A minibinder against a SAM domain-containing protein, swap by swap

The target was a vertebrate protein containing a SAM (sterile alpha motif) domain, a small helical fold that often mediates contacts between proteins.

Target sequence: MENKTNGSVEAKLVAENGQLPDPADWAFTDVVNYFKAAGFDEQATAFQDQEIDGKSLLLMTRNDVLTGLSIKLGPALKIYEYHVKPLQTQHLKSNANAPLHAPQRVTR

The binder, 94 residues long, started from this sequence: SEYEYYLRIFRYLVEDRGVDPKNAFNDVLYMLLGREGEIAREAAKYGKTKEDVERIFNEVLLKYADQVDAASDDEIEKIMERFLREYFRRVMSQ

A model of the two together, with the target as the first chain:
């Protein structure tokens, strides 16, 4: 596995092939680097100031992003619609087939 | 109508309180977000869910946000009216 700054590389991969990384284990510095690479350098400081890590990113609501980061609504909406919401959706899809504690036995 | 109420608030902020027009535009948007539950309850009469109201707000804002950023101060009121008319038309109709 490469030792690159994962947030920056992953944001470029999204731009090139439309597949999204899973932020679940990101530190807040990875989150900041992701948004800088996505072209939100100014707004990335809001994520840094609140030390928003990948787990927090996955829990943010629409209104957390639109009103909770103290950034202008236009950029905040783009961040939510093009990045936060898709990252959350892909994470949920990746976990949709995993049972909570035990596999479900349907029939034999 | 409801869009006219918010347009009057925008004008009050700019003309009476001296708020910068782009900041007044943002302030009205924050009011809509804060009242979104109330708006969604009324929109339910037209078959809208809260998710529908949220989606409509996002779509209309995406349509106008770059125009607001690029506009001169004199143009912001027209954009505010267009936003409010489209937003309330979509949420308060089937």
């Amino acid at each position: 596995m490469e030792n690159k700054t994962n947030g920056s590389v992953e944001a470029k991969l999204v731009a090139e092939n439309g597949q999204l990384p899973d932020p679940a284990d990101w530190a807040f510095t990875d989150v900041v680097n992701y948004f800088k690479a996505a072209g939100f350098d100014e707004q990335a400081t809001a994520f840094q100031d609140q030390e928003i890590d990948g787990k927090s990113l996955l829990l943010m609501t629409r209104n957390d992003v639109l009103t909770g980061l103290s950034i202008k609504l236009g950029p905040a909406l783009k961040i939510y619609e093009y990045h936060v919401k898709p990252l959350q959706t892909q994470h949920l899809k990746s976990n949709a087939n995993a049972p909570l504690h035990a596999p479900q036995r349907v029939t034999r | 109508s409801e869009y006219e109420y918010y347009l009057r608030i925008f004008r009050y902020l700019v003309e009476d309180r001296g708020v910068d027009p782009k900041n007044a535009f943002n302030d009205v948007l924050y009011m809509l977000l804060g009242r979104e539950g109330e708006i969604a309850r009324e929109a339910a009469k037209y078959g809208k869910t809260k998710e529908d109201v949220e989606r409509i707000f996002n779509e209309v804002l995406l349509k106008y946000a770059d125009q607001v950023d690029a506009a001169s101060d004199d143009e912001i009121e027209k954009i505010m009216e267009r936003f409010l008319r489209e937003y309330f038309r979509r949420v308060m109709s089937q």

The site on the target was mostly helical. Leu66, Leu73 and Leu77 offered a hydrophobic surface alongside Gly74, while Arg62, Asn63, Thr67, Lys72, Lys78, Tyr80, Glu81 and Tyr82 supplied charged and polar groups. The binder met this site with its second and third helices.

All structures and binding outcomes described here were computed, and none was measured. Each variant carried one swap in the binder and was compared with the reference, meaning the best design up to that point.

1. The swap p.Leu61Phe put an aromatic ring on the binder's third helix, where leucine had rested against the target's Leu73 and Leu77. It probably impaired binding, according to the prediction, and the starting design stayed the reference. The variant could not be placed reliably on the target, so its contacts were unknown. A rigid ring may have fitted the two leucines less well than a smaller, branched chain.

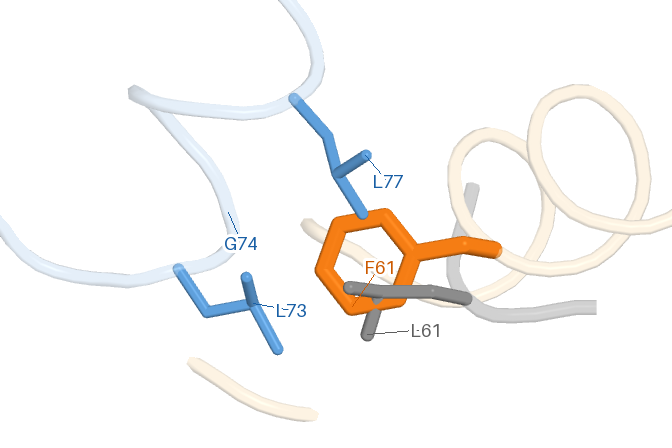
Close-up of p.Leu61Phe, with the old side chain in gray, the new one in orange and target Leu73, Gly74 and Leu77 in blue. Dashes in these pictures mark polar contacts in a single prediction; a bond that most other predictions lack is treated as absent in the text.

2. Also on the third helix, p.Glu54Gln neutralized a glutamate that lay against the target's Arg62. The swap weakened predicted binding and was dropped. No dependable model of the complex emerged. Since glutamine is about the size of glutamate, the likely loss was attraction to the positively charged arginine.

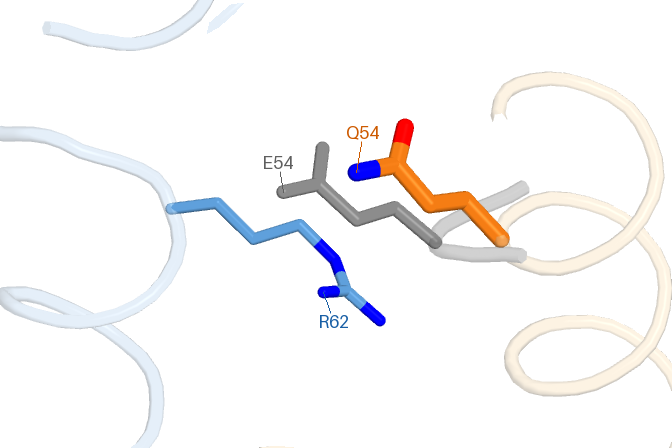
The p.Glu54Gln swap beside target Arg62.

3. On the second helix, p.Glu36Arg reversed the charge of a residue that formed a salt bridge with the target's Arg62. Its computed effect, relative to the reference, was to reduce binding. The bound arrangement was uncertain, but exchanging an attractive pair for two positive charges plausibly introduced repulsion.

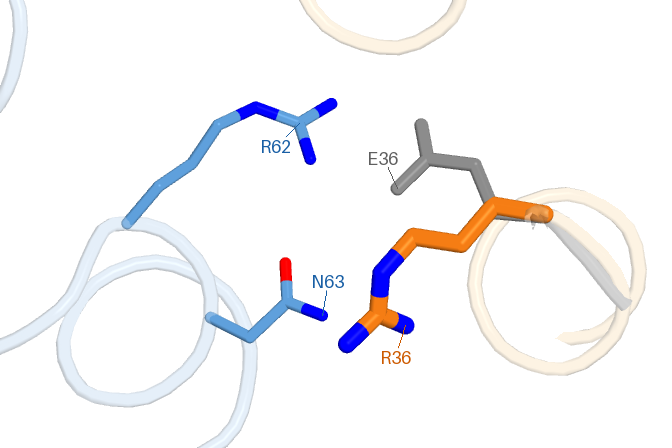
The p.Glu36Arg variant laid onto the reference's pose, with target Arg62 and Asn63.

4. The swap p.Asn58Trp enlarged a third-helix residue that hydrogen-bonded to the target's Arg62 and Glu81 and pressed against Arg62 and Leu77. The model suggested that it impaired binding. New contacts could not be assigned with confidence, though tryptophan was probably too bulky for a position so closely surrounded.

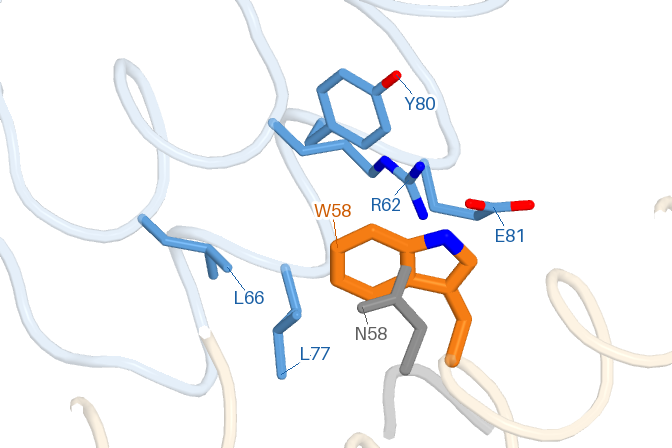
The p.Asn58Trp swap among target Arg62, Leu66, Leu77, Tyr80 and Glu81.

5. With p.Leu33Trp, a large double ring replaced the second-helix leucine touching the target's Leu66 and Leu73. This was predicted to weaken binding. The variant found no convincing position on the target. Both side chains are hydrophobic, which pointed to size or shape as the likely problem.

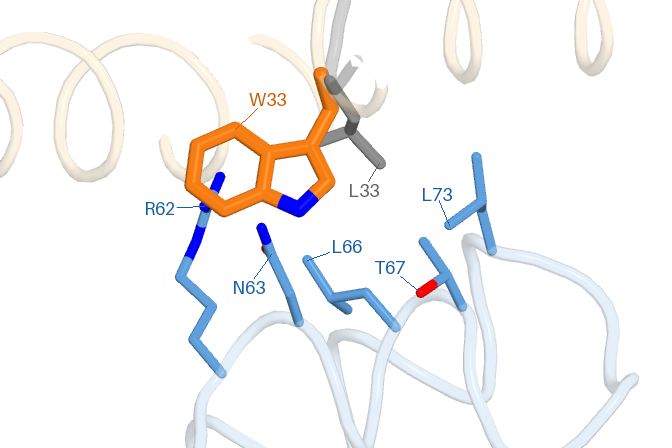
The p.Leu33Trp variant overlaid on the reference's pose, near target Leu66, Thr67 and Leu73.

6. The swap p.Glu54Lys placed a positive charge where the binder's glutamate had met the target's Arg62. The modelled result was reduced binding. Its geometry remained unresolved, but lysine would be expected to repel arginine. Together with the glutamine variant, this suggested that an acid could help here even without forming a salt bridge.

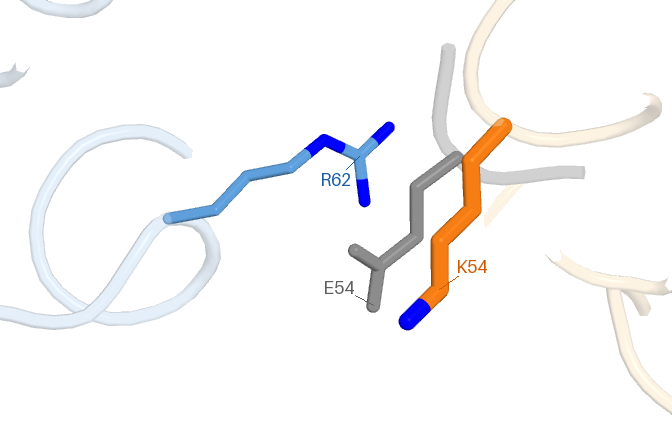
The p.Glu54Lys swap next to target Arg62.

7. In p.Asn58Gln, the amide that hydrogen-bonded to the target's Arg62 and Glu81 was kept, on a chain one carbon longer. By the prediction, this probably impaired binding. There was no trustworthy structure to inspect. Hydrogen bonds depend on distance and angle, so the extra length may have misplaced the amide or crowded its neighbours.

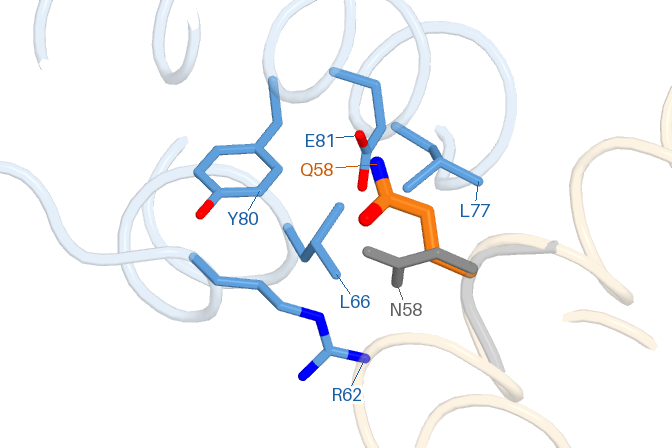
The p.Asn58Gln variant laid onto the reference's pose, with target Arg62, Leu77 and Glu81.

8. The swap p.Asp66Glu lengthened the third-helix acid that formed a salt bridge with the target's Lys78. It weakened computed binding. The complex was too uncertain to show whether the bridge survived. Because the charge was unchanged, glutamate's longer reach or greater flexibility was the likelier cause.

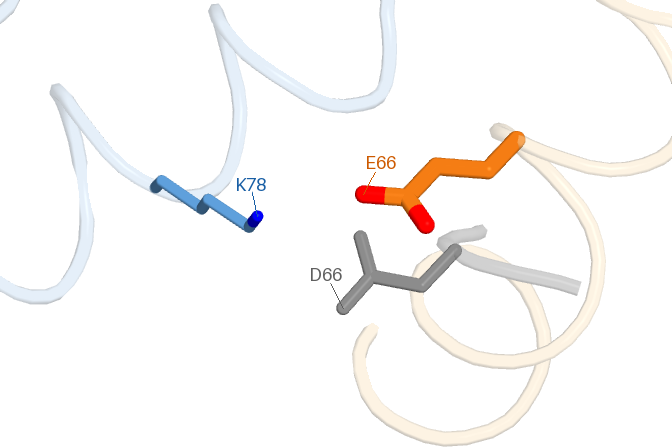
The p.Asp66Glu swap beside target Lys78.

9. With p.Asn58Ser, a small hydroxyl-bearing residue replaced the asparagine that contacted the target's Arg62, Leu77 and Glu81. Its predicted effect on binding was essentially nothing, and the reference kept asparagine. Serine still touched Leu77 and hydrogen-bonded to Glu81, but no longer engaged Arg62. Set beside tryptophan and glutamine, it suggested that a short polar side chain mattered more here than the bond to Arg62.

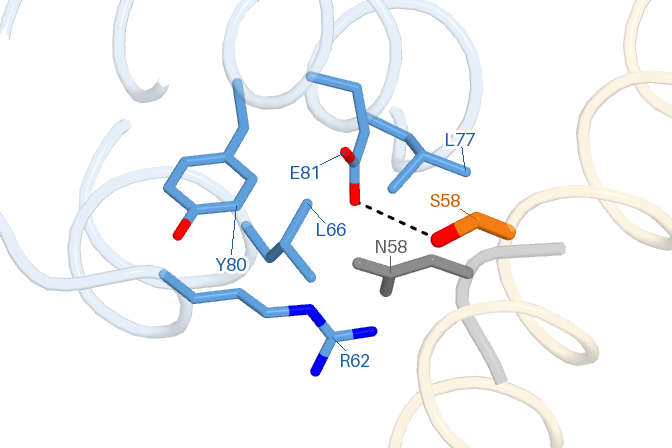
The p.Asn58Ser swap with target Arg62, Leu77 and Glu81.

10. The swap p.Leu61Tyr introduced a hydroxyl-tipped ring where the binder's leucine met the target's Leu73 and Leu77. The calculation indicated that it probably impaired binding. No reliable placement was found. As phenylalanine had also fared worse, the ring itself seemed a better explanation than the hydroxyl.

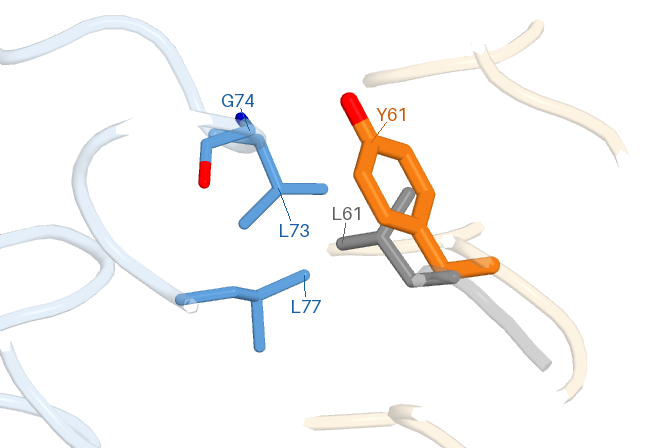
The p.Leu61Tyr swap with target Leu73, Gly74 and Leu77.

11. In p.Glu36Val, a short hydrophobic residue replaced the binder's salt-bridge partner for the target's Arg62. The swap weakened modelled binding. Its contacts could not be established, but valine cannot form an ion pair. Removing the acid thus appeared costly even without adding a positive charge.

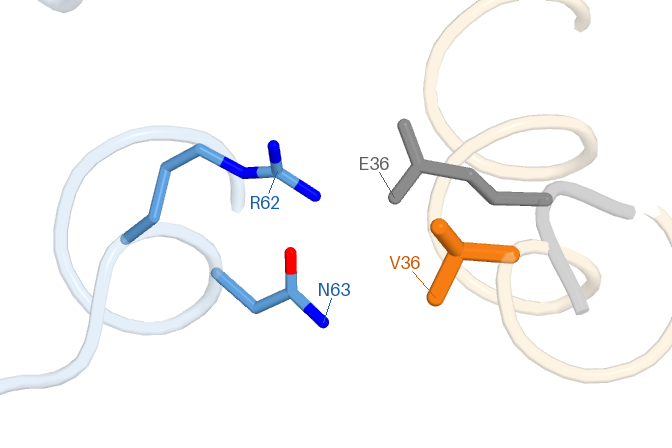
The p.Glu36Val swap near target Arg62 and Asn63.

12. The swap p.Leu29Ala trimmed a second-helix leucine that leaned on the target's Leu73. Its predicted effect was to improve binding, and this variant became the reference. Alanine only grazed Leu73, and the binder's Leu33 lost its packing on that residue, while the binder's Tyr30 gained a hydrogen bond to the backbone of target Leu66. Less bulk may have let the helix settle more comfortably against the target.

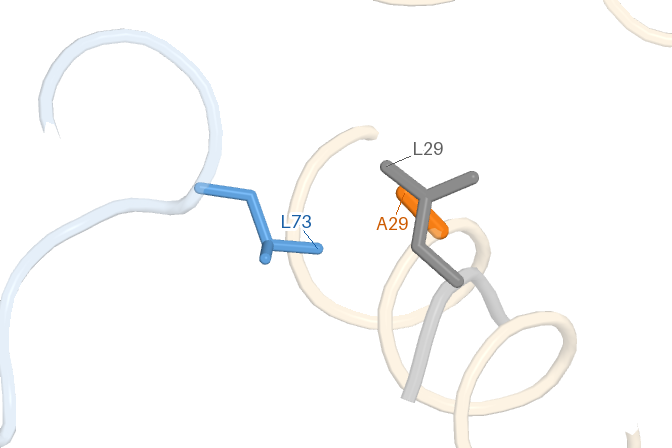
The p.Leu29Ala swap beside target Leu73.

13. Next along that helix, p.Tyr30Met replaced a tyrosine that hydrogen-bonded to the target's backbone at Leu66 and Ile71 and lay against Thr67 and Leu73. It probably improved binding, as modelled, and joined Ala29 in the new reference. Methionine touched Leu73 and made neither hydrogen bond. A flexible, nonpolar chain may have followed this surface better, and interface hydrogen bonds can yield little net gain because they replace bonds to water.

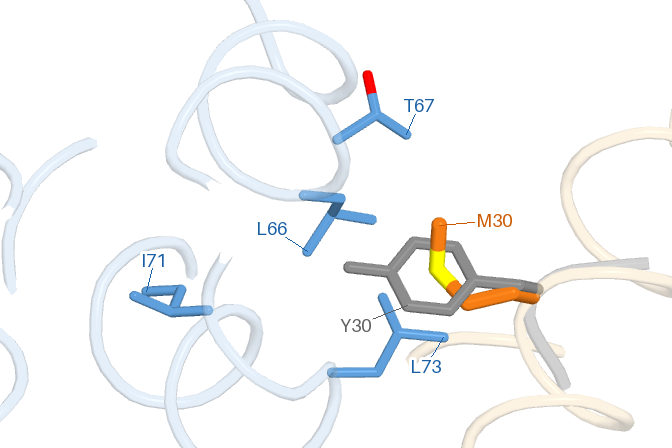
The p.Tyr30Met swap with target Leu66, Thr67, Ile71 and Leu73.

14. The swap p.Glu36Asp shortened the binder's acid by one carbon at its salt bridge with the target's Arg62. It greatly weakened predicted binding and was discarded. The model gave no credible bound arrangement, but aspartate may have fallen short of the arginine. With arginine and valine also disfavored, this position seemed to need both glutamate's charge and its length.

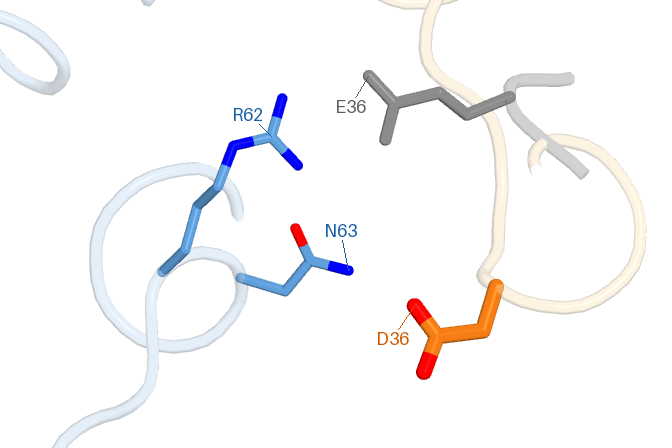
The p.Glu36Asp variant overlaid on the reference's pose, with target Arg62 and Asn63.

15. The swap p.Glu54Gln returned, now alongside Ala29 and Met30, at the glutamate still touching the target's Arg62. Its computed effect was again to reduce binding. This time the contacts were readable: glutamine stayed against Arg62, while the binder's Leu33 lost its contact with target Thr67. Touching the arginine was apparently not enough, which supported a role for the negative charge.

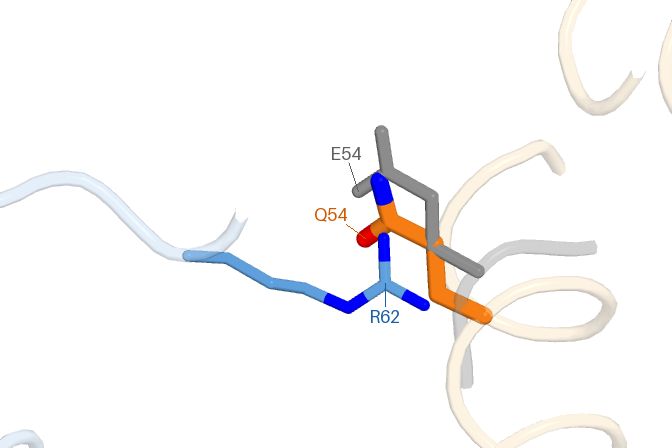
Close-up of p.Glu54Gln with target Arg62.

16. On the third helix, p.Phe57Leu replaced a ring that only brushed the target's Arg62 and Leu73. The prediction was that it probably impaired binding severely, so phenylalanine stayed. Leucine retained just a faint contact with Arg62, and the binder's Leu33 no longer rested on target Thr67. These small changes did not explain so large a loss. Perhaps the ring helped hold the binder's own helices in position.

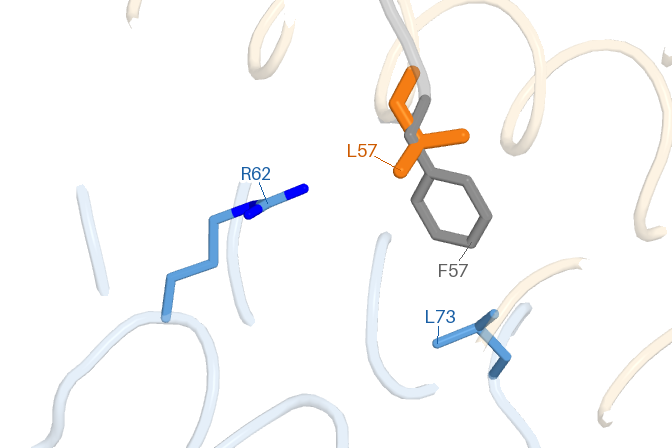
The p.Phe57Leu swap near target Arg62 and Leu73.

17. The swap p.Tyr12Phe removed a hydroxyl from a first-helix residue with no consistent target contact. It left predicted binding about the same and was not carried forward. Phenylalanine made no lasting contact either, so the hydroxyl presumably contributed little to the interface.

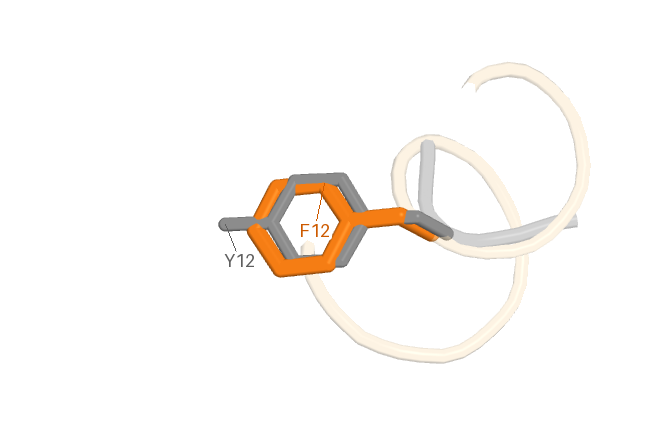
The p.Tyr12Phe swap, with no target residue close enough to draw.

18. With p.Ala65Val, a branched side chain replaced a third-helix alanine that scarcely reached the target's Gly74. The modelled effect was improved binding, making this variant the reference. Valine sat against Gly74, and the binder's Phe57 now pressed on target Leu73, although the binder's Asn26 lost its packing against target Lys72. Glycine has no side chain, so valine probably filled space that alanine had left open.

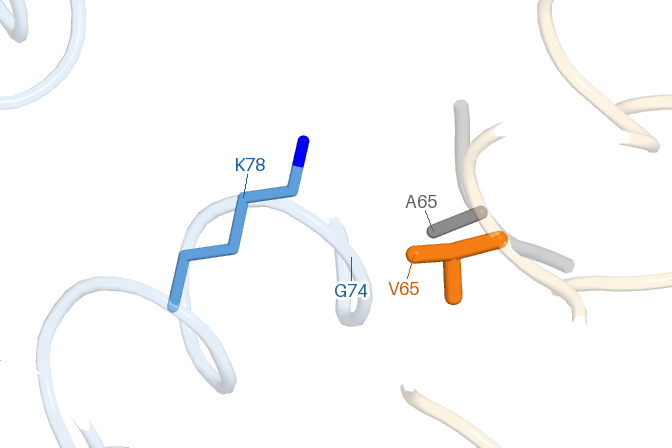
The p.Ala65Val swap with target Gly74 and Lys78.

The best design overall combined p.Leu29Ala, p.Tyr30Met and p.Ala65Val. It ranked far above the start in predicted binding, and its interface was modelled with confidence.

Final sequence: SEYEYYLRIFRYLVEDRGVDPKNAFNDVAMMLLGREGEIAREAAKYGKTKEDVERIFNEVLLKYVDQVDAASDDEIEKIMERFLREYFRRVMSQ

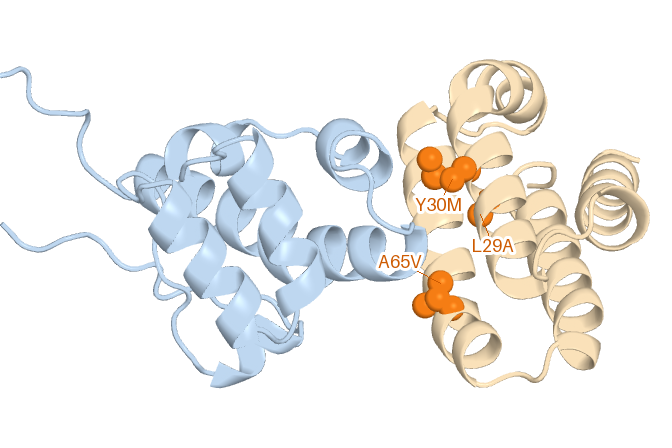
The whole final complex, with the target in pale blue, the binder in pale orange and the side chains that differ from the start as orange spheres.

Taken together, the predictions favored closely fitted hydrophobic cover over the target's leucines. In the final model, the binder's Met30 lay on Thr67 and Leu73, its Leu33 on Leu66 and Thr67, its Phe57 on Leu73, its Leu61 on Leu73 and Leu77, and its Val65 on Gly74. The preferred size depended on the position: alanine outranked leucine at 29, whereas valine outranked alanine at 65. The binder's Leu62 also touched Leu77 and Glu81, and its Asn23 and Asn26 hydrogen-bonded to Lys72 and the Leu73 backbone respectively, but no variant tested those positions.

Around that cover, the predictions favored acids facing the target's positive charges: glutamates at binder positions 36 and 54 for Arg62, and aspartate at 66 for Lys78. Binder position 58 suited a short polar residue, asparagine or serine, able to hydrogen-bond to the target's Glu81. The binder changes they disfavored were aromatic rings at 61, tryptophan at 33, longer side chains at 58, leucine in place of the ring at 57, loss of negative charge at 36 or 54, and acids of a different length at 36 or 66.